Target: N-acetyltransferase domain-containing protein from Vibrionales.

Target sequence: MLEWRIKKFDQLTVHELYAFLRQRVEIFIVEFNEPYSDLDGKDTHPETYHVMGFDGDKLVAYSRIMPQKLGYPVEVLPLIEGNANDVCIGRVIVDKDYRGKQVGFELMQVSFDATTRLFPQETIFISAQEHLKEYYGKFGFKVVTDRYYEDGCKMLGLRYTPAKALETHSLG

Starting minibinder: GFENLEFTEEEMDELEDFLSILALYTGDAGMFPIRSRKLRQLSKREYYPDVPEEIFDEFIAFLKKVERRNQ

Folding the sequences together gives this model.
């Protein structure tokens, strides 16, 4: 059973901060073999939340929830001009020793539930590799952009629209 | 194993289809190392305990076909 912690930057212990930053370096830079500036200035925003899944003392799952407009990768901005008002989930990580054990589903469920509680009635955006569109589709995400590229990877912008937001939109 | 395989564009599309299917069975979005050098690790049966044997065997057969073309 994983222990889930969801915290703003100012609520993190230094050990929690080190743990997820190390995990992001190990996965996104070292494992993917792709140099880029993972510390993008968005981790310290007062409305950013860090989702952490622990097995004892070991961080094994992580995601980042960013408030409206903050979380878009620069590559997607031309594709969503005028419609860029989503809360974003990103930096989705499962520790390599915990893959194939449904931890990714649990992480996504925890992240989704936290986002809808913390940002009620807001749409949610994920920049995802194209082959994951069916995976995120299981959570109700729909494709909302054409293909774009991040570091040579085929990407799609995906959005979840809560039922209350759909009702508000239709009253226009 | 399957280290350092070079994929044609069509083979990359087929690889992505397999990785999509495996993600749906395992529940892990983090198993998508298209640019990763970890394909050998991902070809091990123990990483996919819930995947039907037929699907895993098709994945391995695809990787072996690509490997033969790389020779």
């Amino acid at each position: 059973m994983l222990e889930w912690r969801i915290k703003k930057f100012d609520q993190l212990t230094v050990h929690e901060l080190y743990a997820f930053l190390r995990q992001r370096v190990e996965i996104f830079i070292v494992e993917f073999n792709e140099p880029y500036s993972d510390l993008d200035g968005k981790d310290t925003h007062p409305e950013t939340y860090h989702v952490m899944g622990f097995d004892g003392d070991k961080l094994v799952a992580y995601s980042r929830i960013m408030p409206q407009k903050l979380g878009y990768p620069v590559e997607v901005l031309p594709l969503i001009e005028g419609n860029a008002n989503d809360v974003c989930i990103g930096r989705v990580i499962v520790d390599k020793d915990y893959r194939g054990k449904q931890v990714g589903f649990e992480l996504m469920q925890v992240s989704f539930d936290a986002t809808t509680r913390l940002f009620p009635q807001e749409t949610i955006f994920i920049s995802a590799q194209e082959h994951l569109k069916e995976y995120y589709g299981k959570f109700g995400f729909k494709v909302v952009t054409d293909r774009y590229y991040e570091d040579g990877c085929k990407m799609l912008g995906l959005r979840y629209t809560p039922a209350k937001a759909l009702e508000t939109h239709s009253l226009g | 194993g399957f280290e350092n395989l070079e994929f044609t564009e069509e083979e990359m599309d087929e690889l992505e289809d397999f990785l999509s299917i495996l993600a749906l069975y395992t529940g892990d979005a983090g198993m998508f190392p298209i640019r990763s050098r970890k394909l050998r690790q991902l070809s091990k049966r123990e990483y996919y305990p819930d995947v039907p044997e037929e699907i895993f065997d098709e994945f391995i057969a695809f990787l072996k076909k690509v490997e033969r073309r790389n020779q």

Every structure and binding outcome here came from computed predictions, not from measurement.

## Variant 1: S20E

Binder Ser20, in the first helix, lay against target His131 and hydrogen-bonded to its backbone. I'd call S20E a loser for predicted binding. The variant could not be placed reliably; glutamate was probably too long for that close approach. The starting design remained the current lead.

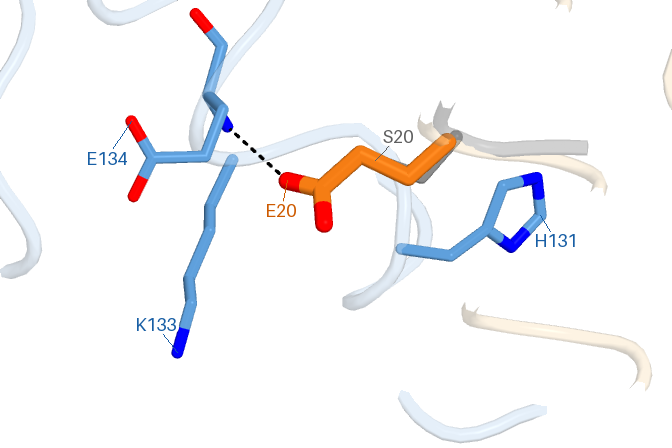
S20E near target His131, Lys133 and Glu134, with the old side chain gray, the new one orange and target residues blue. Throughout, dashed lines are the polar contacts of just the one model drawn; the text counts only contacts that most of the models share.

## Variant 2: D13A, D28N, R37E

Binder Asp13, in the first helix, formed a salt bridge with target Lys154. In the following loop, Asp28 touched target Arg99 and hydrogen-bonded to the target backbone at Gly100 and Gly104, while binder Arg37 grazed target Glu31 and Asn33. Against the target, the trio was predicted to be unfavorable, and was dropped. No dependable pose emerged. Removing the salt bridge may have contributed, but no replacement could be blamed alone.

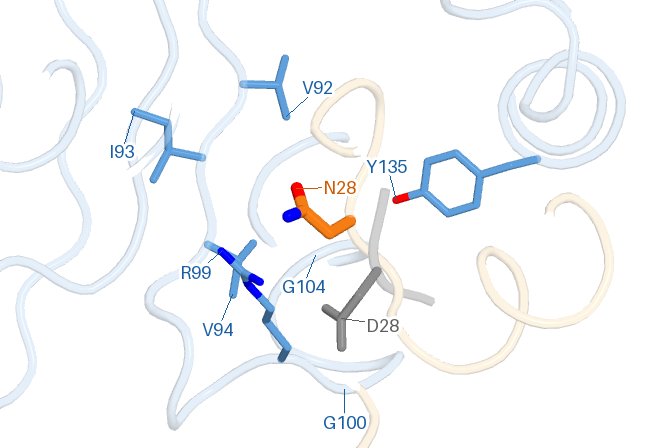
D28N among target residues including Val94, Arg99, Gly100 and Gly104.

## Variant 3: A29P

Ala29, in the binder's loop, rested on target Tyr135. Predicted consequence of A29P: preserved binding, leaving the current lead unchanged. Proline also reached target Leu132, and binder Gly27 gained a backbone hydrogen bond with target Gly104. Binder Asp28 traded its bond to target Gly100 for a salt bridge with target Arg99. The compact ring apparently fitted without net benefit.

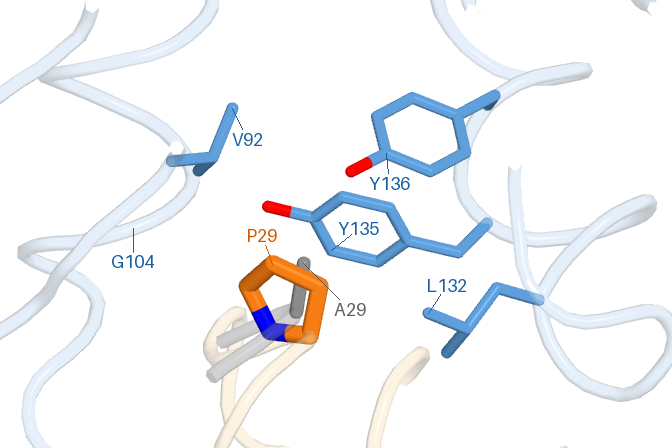
A29P with target Val92, Gly104, Leu132, Tyr135 and Tyr136.

## Variant 4: Q41P

Binder loop residue Gln41 had no lasting contact with the target. I'd call Q41P a big winner for predicted binding, and it entered the current lead. Proline made no lasting contact either, but binder Gly27 and Met31 gained backbone hydrogen bonds to target Gly104 and Arg99, respectively, and binder Ala29 reached target Leu132. Proline restricts backbone rotation, so it may have steadied the loop in a shape suited to the target.

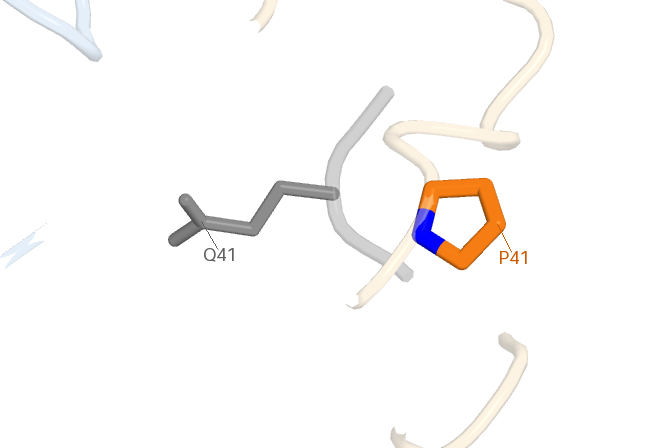
Q41P, with the old binder laid onto the new pose and no target residue close enough to draw.

## Variant 5: A29P

With Pro41 in place, binder Ala29 touched target Leu132 and Tyr135. For modelled binding to the target, A29P had essentially no effect, and was not kept. Proline met the same partners, apparently adding little to what alanine supplied.

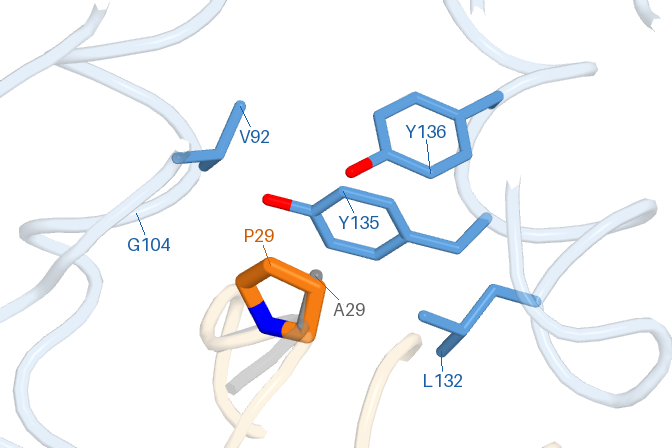
A29P beside target residues including Leu132, Tyr135 and Tyr136.

## Variant 6: D28S

Binder Asp28 now lay against target Val94 and Arg99. Predicted consequence of D28S: greatly weakened binding, so aspartate stayed. Serine only brushed target Arg99, Gly100, Gly104 and Tyr135, and losses spread as far as binder Asp13's salt bridge with target Lys154. The smaller, uncharged side chain probably filled the space beside the positive arginine poorly.

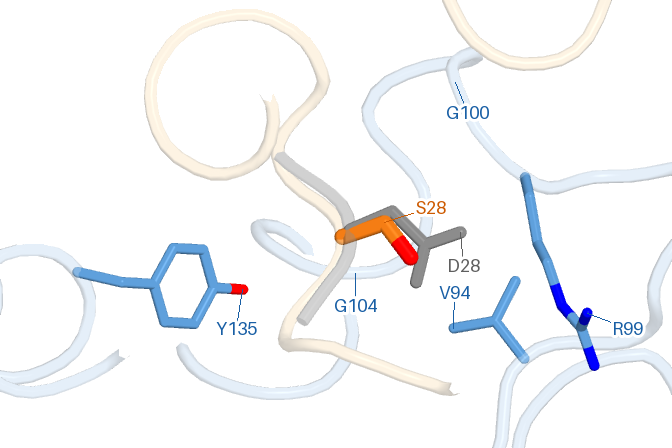
D28S with target Val94, Arg99, Gly100, Gly104 and Tyr135.

## Variant 7: M31I

Binder loop residue Met31 leaned on target Arg99 and hydrogen-bonded to it through its own backbone. I'd call M31I neutral for predicted binding, and the current lead stood. Isoleucine only skimmed target Arg99 and Gly100, suggesting that methionine's contacts were dispensable.

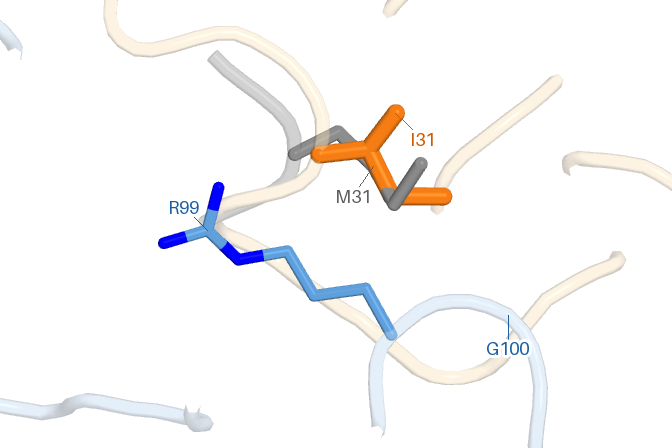
M31I near target Arg99 and Gly100.

## Variant 8: A23L

Ala23, in the binder's first helix, lightly touched target Phe105, Leu132 and Tyr135. Against the target, A23L was computed to be strongly unfavorable, and was discarded. Its pose was uncertain. Although the neighbors were hydrophobic, there was probably too little room for leucine.

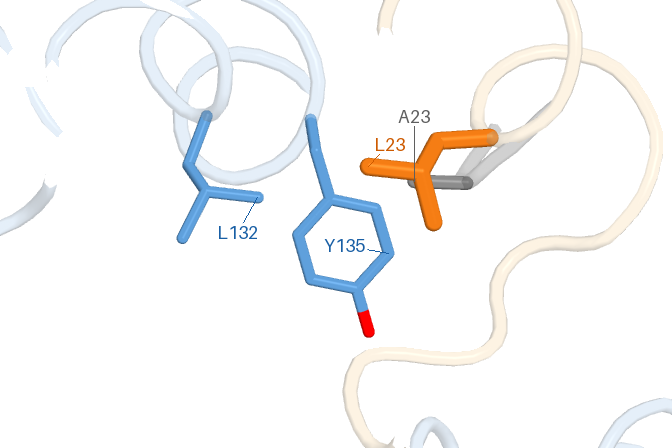
A23L facing target Leu132 and Tyr135.

## Variant 9: M31R

This replacement put a positive charge at binder Met31, which rested on target Arg99. Expected consequence of M31R: much weaker binding, so methionine remained. The new arginine instead met target Phe28 and Phe32, hydrogen-bonded to target Glu150's backbone and paired with target Asp151. Meanwhile, binder Gly27 lost its bond to target Gly104, and binder Ile34 left target His131. Moving from a like charge toward an acidic patch may have distorted the loop.

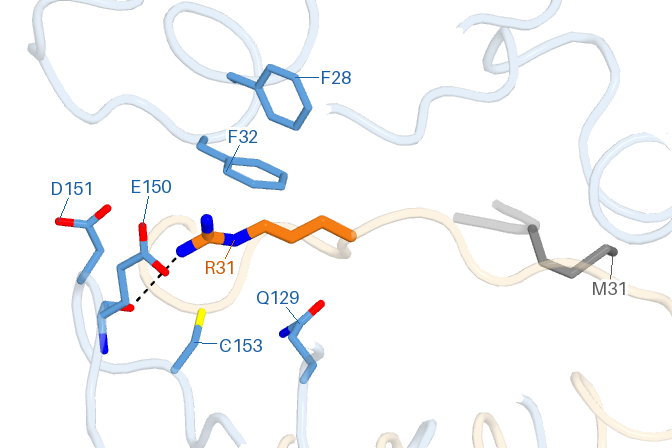
M31R with target residues including Phe28, Phe32, Glu150 and Asp151, the old binder laid onto the new pose.

## Variant 10: D28E

Binder Asp28, against target Val94 and Arg99, was lengthened with its charge intact. I'd call D28E a loser for modelled binding, and it was dropped. Glutamate hydrogen-bonded to the target backbone from Gln102 to Gly104, but binder Tyr25 and Thr26 lost backbone bonds to target Gln102. Together with D28S, this suggested that aspartate's length mattered and charge alone was insufficient.

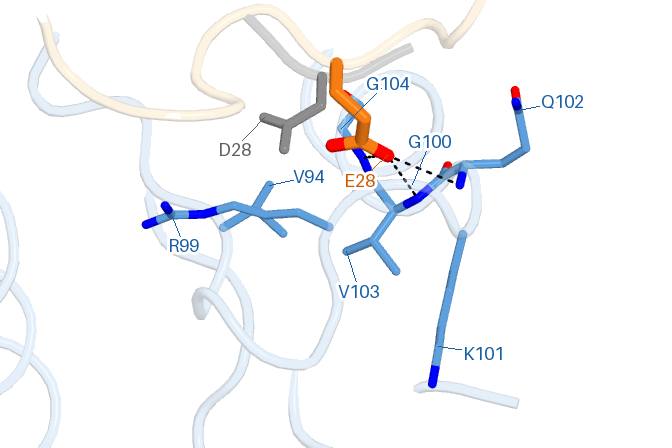
D28E with target Val94 and the target stretch from Arg99 to Gly104.

## Variant 11: L19Y, P33N, Y47A

The binder's helical Leu19 grazed target His131, its loop residue Pro33 rested on target Phe32, and its loop residue Tyr47 brushed target Arg99 and Gly100. Toward the target, the combination was predicted to be favorable, and all three joined the current lead.

Binder Asn33 kept proline's contact and added a hydrogen bond to target Gln129, while binder Tyr19 and Ala47 made only faint contact. Binder Phe32 gained a backbone bond to target His131, though binder Arg35 lost its salt bridge with target Asp151. The new hydrogen bonds may have helped, but no replacement was isolated.

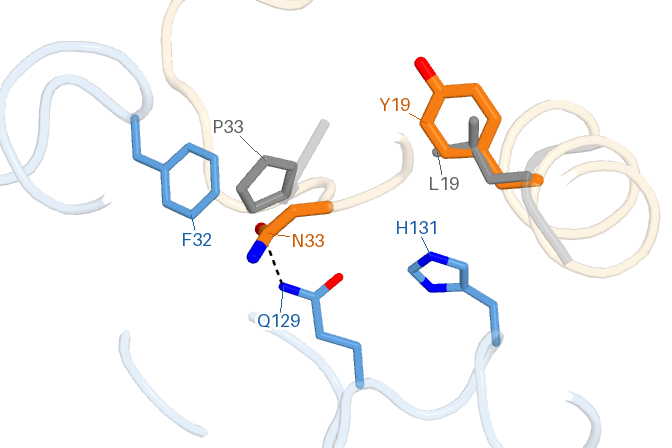
P33N and L19Y with target Phe32, Gln129 and His131.

## Variant 12: Y19T

Binder Tyr19 made only glancing contact with target His131. Predicted consequence of Y19T: sharply weakened binding, so tyrosine stayed. Threonine touched the histidine just as lightly, leaving no local explanation, but binder Gly27 lost its backbone bonds to target Gly104 and Phe105. Unlike leucine and tyrosine, threonine branches next to the backbone and may have unsettled the helix.

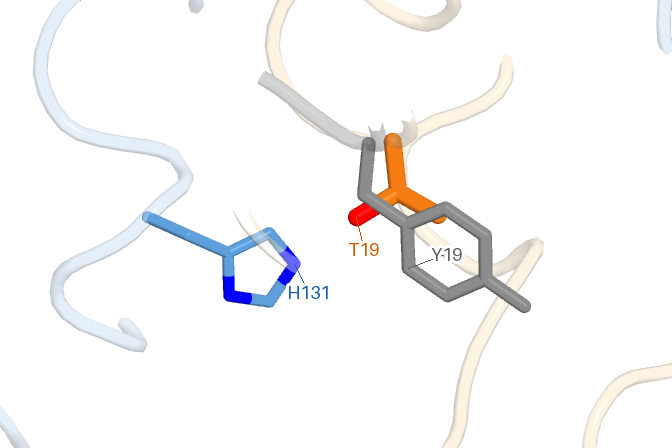
Y19T beside target His131.

## Variant 13: G27M

Binder Gly27, just past the first helix, hydrogen-bonded through its backbone to target Gly104, Phe105 and Tyr135. Against the target, G27M was modelled as highly unfavorable, and was rejected. Methionine lay against target Phe105, Lys138 and Phe139, but binder Tyr25 and Thr26 lost backbone bonds to target Gln102. Adding a side chain probably prevented the close backbone approach that glycine allowed.

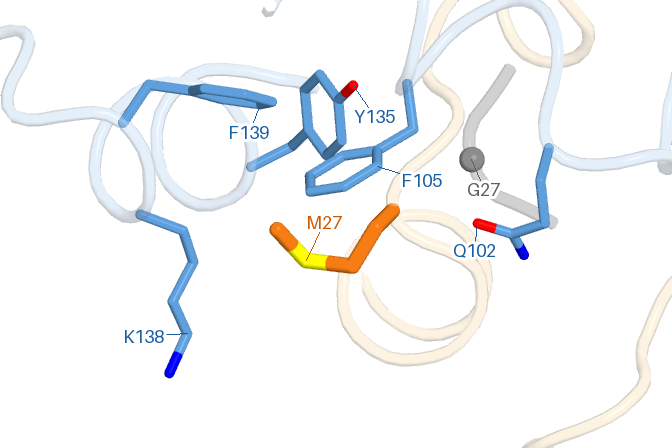
G27M with target Gln102, Phe105, Tyr135, Lys138 and Phe139.

## Variant 14: S43N

Binder loop residue Ser43 had no persistent partner on the target. I'd call S43N a winner for predicted binding, and it was carried into the current lead. Asparagine found no partner either, while binder Arg35 lost a salt bridge with target Glu150 and binder Arg37 left target Asn33. The contacts did not explain the gain.

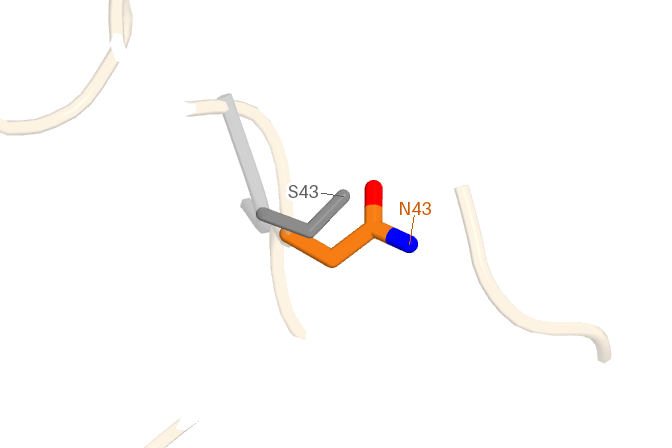
S43N, with no target residue near enough to draw.

## Variant 15: A29P

Binder Ala29 by now nestled against target Leu132, Tyr135 and Tyr136. In this setting, A29P was unfavorable for predicted binding, and alanine stayed. Proline kept those partners, and binder Arg35 and Arg40 gained salt bridges, but binder Gly27 lost its backbone bond to target Gly104. Since proline had been tolerated earlier, the intervening replacements may have left the loop less able to accommodate it.

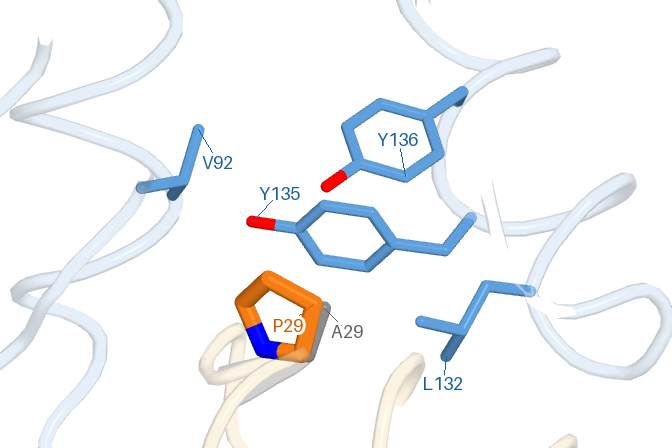
A29P with target Val92, Leu132, Tyr135 and Tyr136.

## Variant 16: Y25M

Binder Tyr25, late in the first helix, hydrogen-bonded to target Gln102 through its backbone. Computed consequence of Y25M: weakened binding, so the current lead held. Methionine kept that bond, and binder Ser36 gained contact with target Phe32. Neither accounted for the decline; the aromatic ring may have supported the binder's own fold.

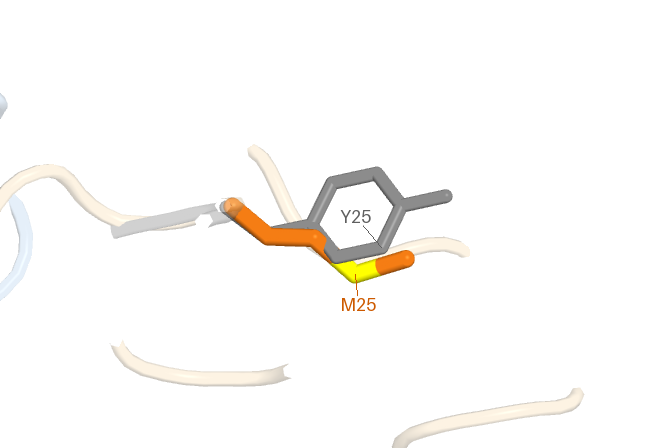
Y25M, with no target residue close enough to show.

## Variant 17: L24K

Leu24, in the binder's first helix, lay across target Glu134, Tyr135 and Lys138. I'd call L24K a heavy loser for predicted binding, and it was discarded. Lysine formed a salt bridge with target Glu134, but binder Ser20 and Tyr25 lost hydrogen bonds to target His131 and Gln102, respectively. The charge pair apparently could not replace leucine's nonpolar packing in seating the helix.

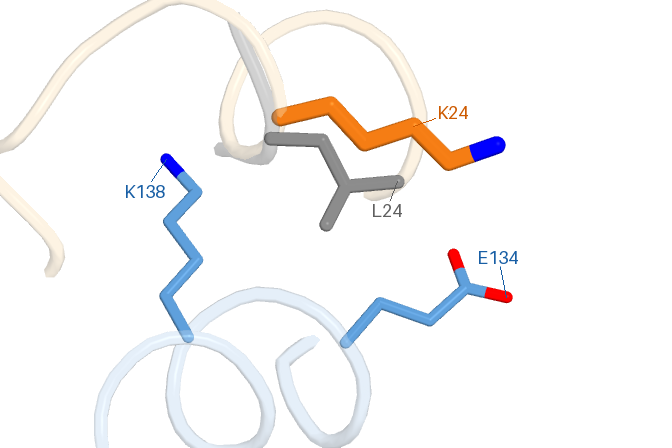
L24K with target Glu134 and Lys138, the old binder laid onto the new pose.

## Variant 18: E16L, A29R, I34V

The binder's helical Glu16 touched target His131 and paired with target Lys154. Binder Ala29 sat against target Leu132, Tyr135 and Tyr136, while binder loop residue Ile34 touched target His131 and made a backbone bond to target Gln129. Against the target, the set was predicted to be very unfavorable, and was dropped. No trustworthy pose resulted. Crowding arginine into alanine's hydrophobic niche was a plausible cause, but could not be separated from the other replacements.

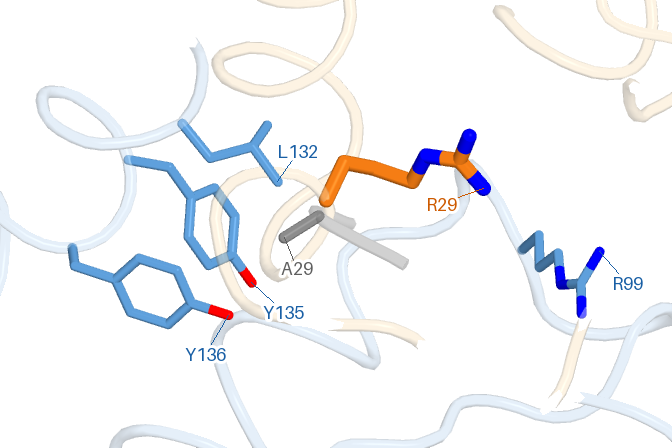
A29R with target Arg99, Leu132, Tyr135 and Tyr136, the variant laid onto the earlier design's pose.

## The resulting design

The best design carried L19Y, P33N, Q41P, S43N and Y47A. It was predicted to bind far better than the start, with a confidently modelled interface.

Final sequence: GFENLEFTEEEMDELEDFYSILALYTGDAGMFNIRSRKLRPLNKREAYPDVPEEIFDEFIAFLKKVERRNQ

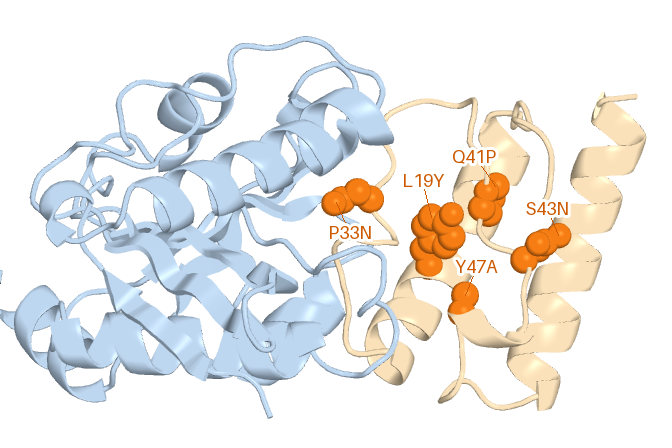
The whole final complex, with the target pale blue, the binder pale orange and side chains that differ from the start as orange spheres.

The predictions favored a binder whose backbone at positions 25 to 27 hydrogen-bonded closely to target Gln102, Gly104 and Phe105, with glycine at binder position 27 and aspartate at 28. Small binder residues, Ser20, Ala23 and Ala29, suited the surface around target His131 and Tyr135, with nonpolar binder Leu24 alongside. The binder's acidic Asp13 and Glu16 paired with target Lys154, while its residues 32 to 35 engaged target Phe32, Gln129, His131 and Asp151. The binder's Tyr19, Tyr25, Pro41 and Asn43 were also preferred, despite little or no side-chain contact.

The predictions argued against enlarging the small residues, resizing binder Asp28, placing threonine at 19, or adding positive charge at 24 or 31. New side-chain contacts were generally a poor trade when they cost the backbone hydrogen bonds at binder positions 25 to 27.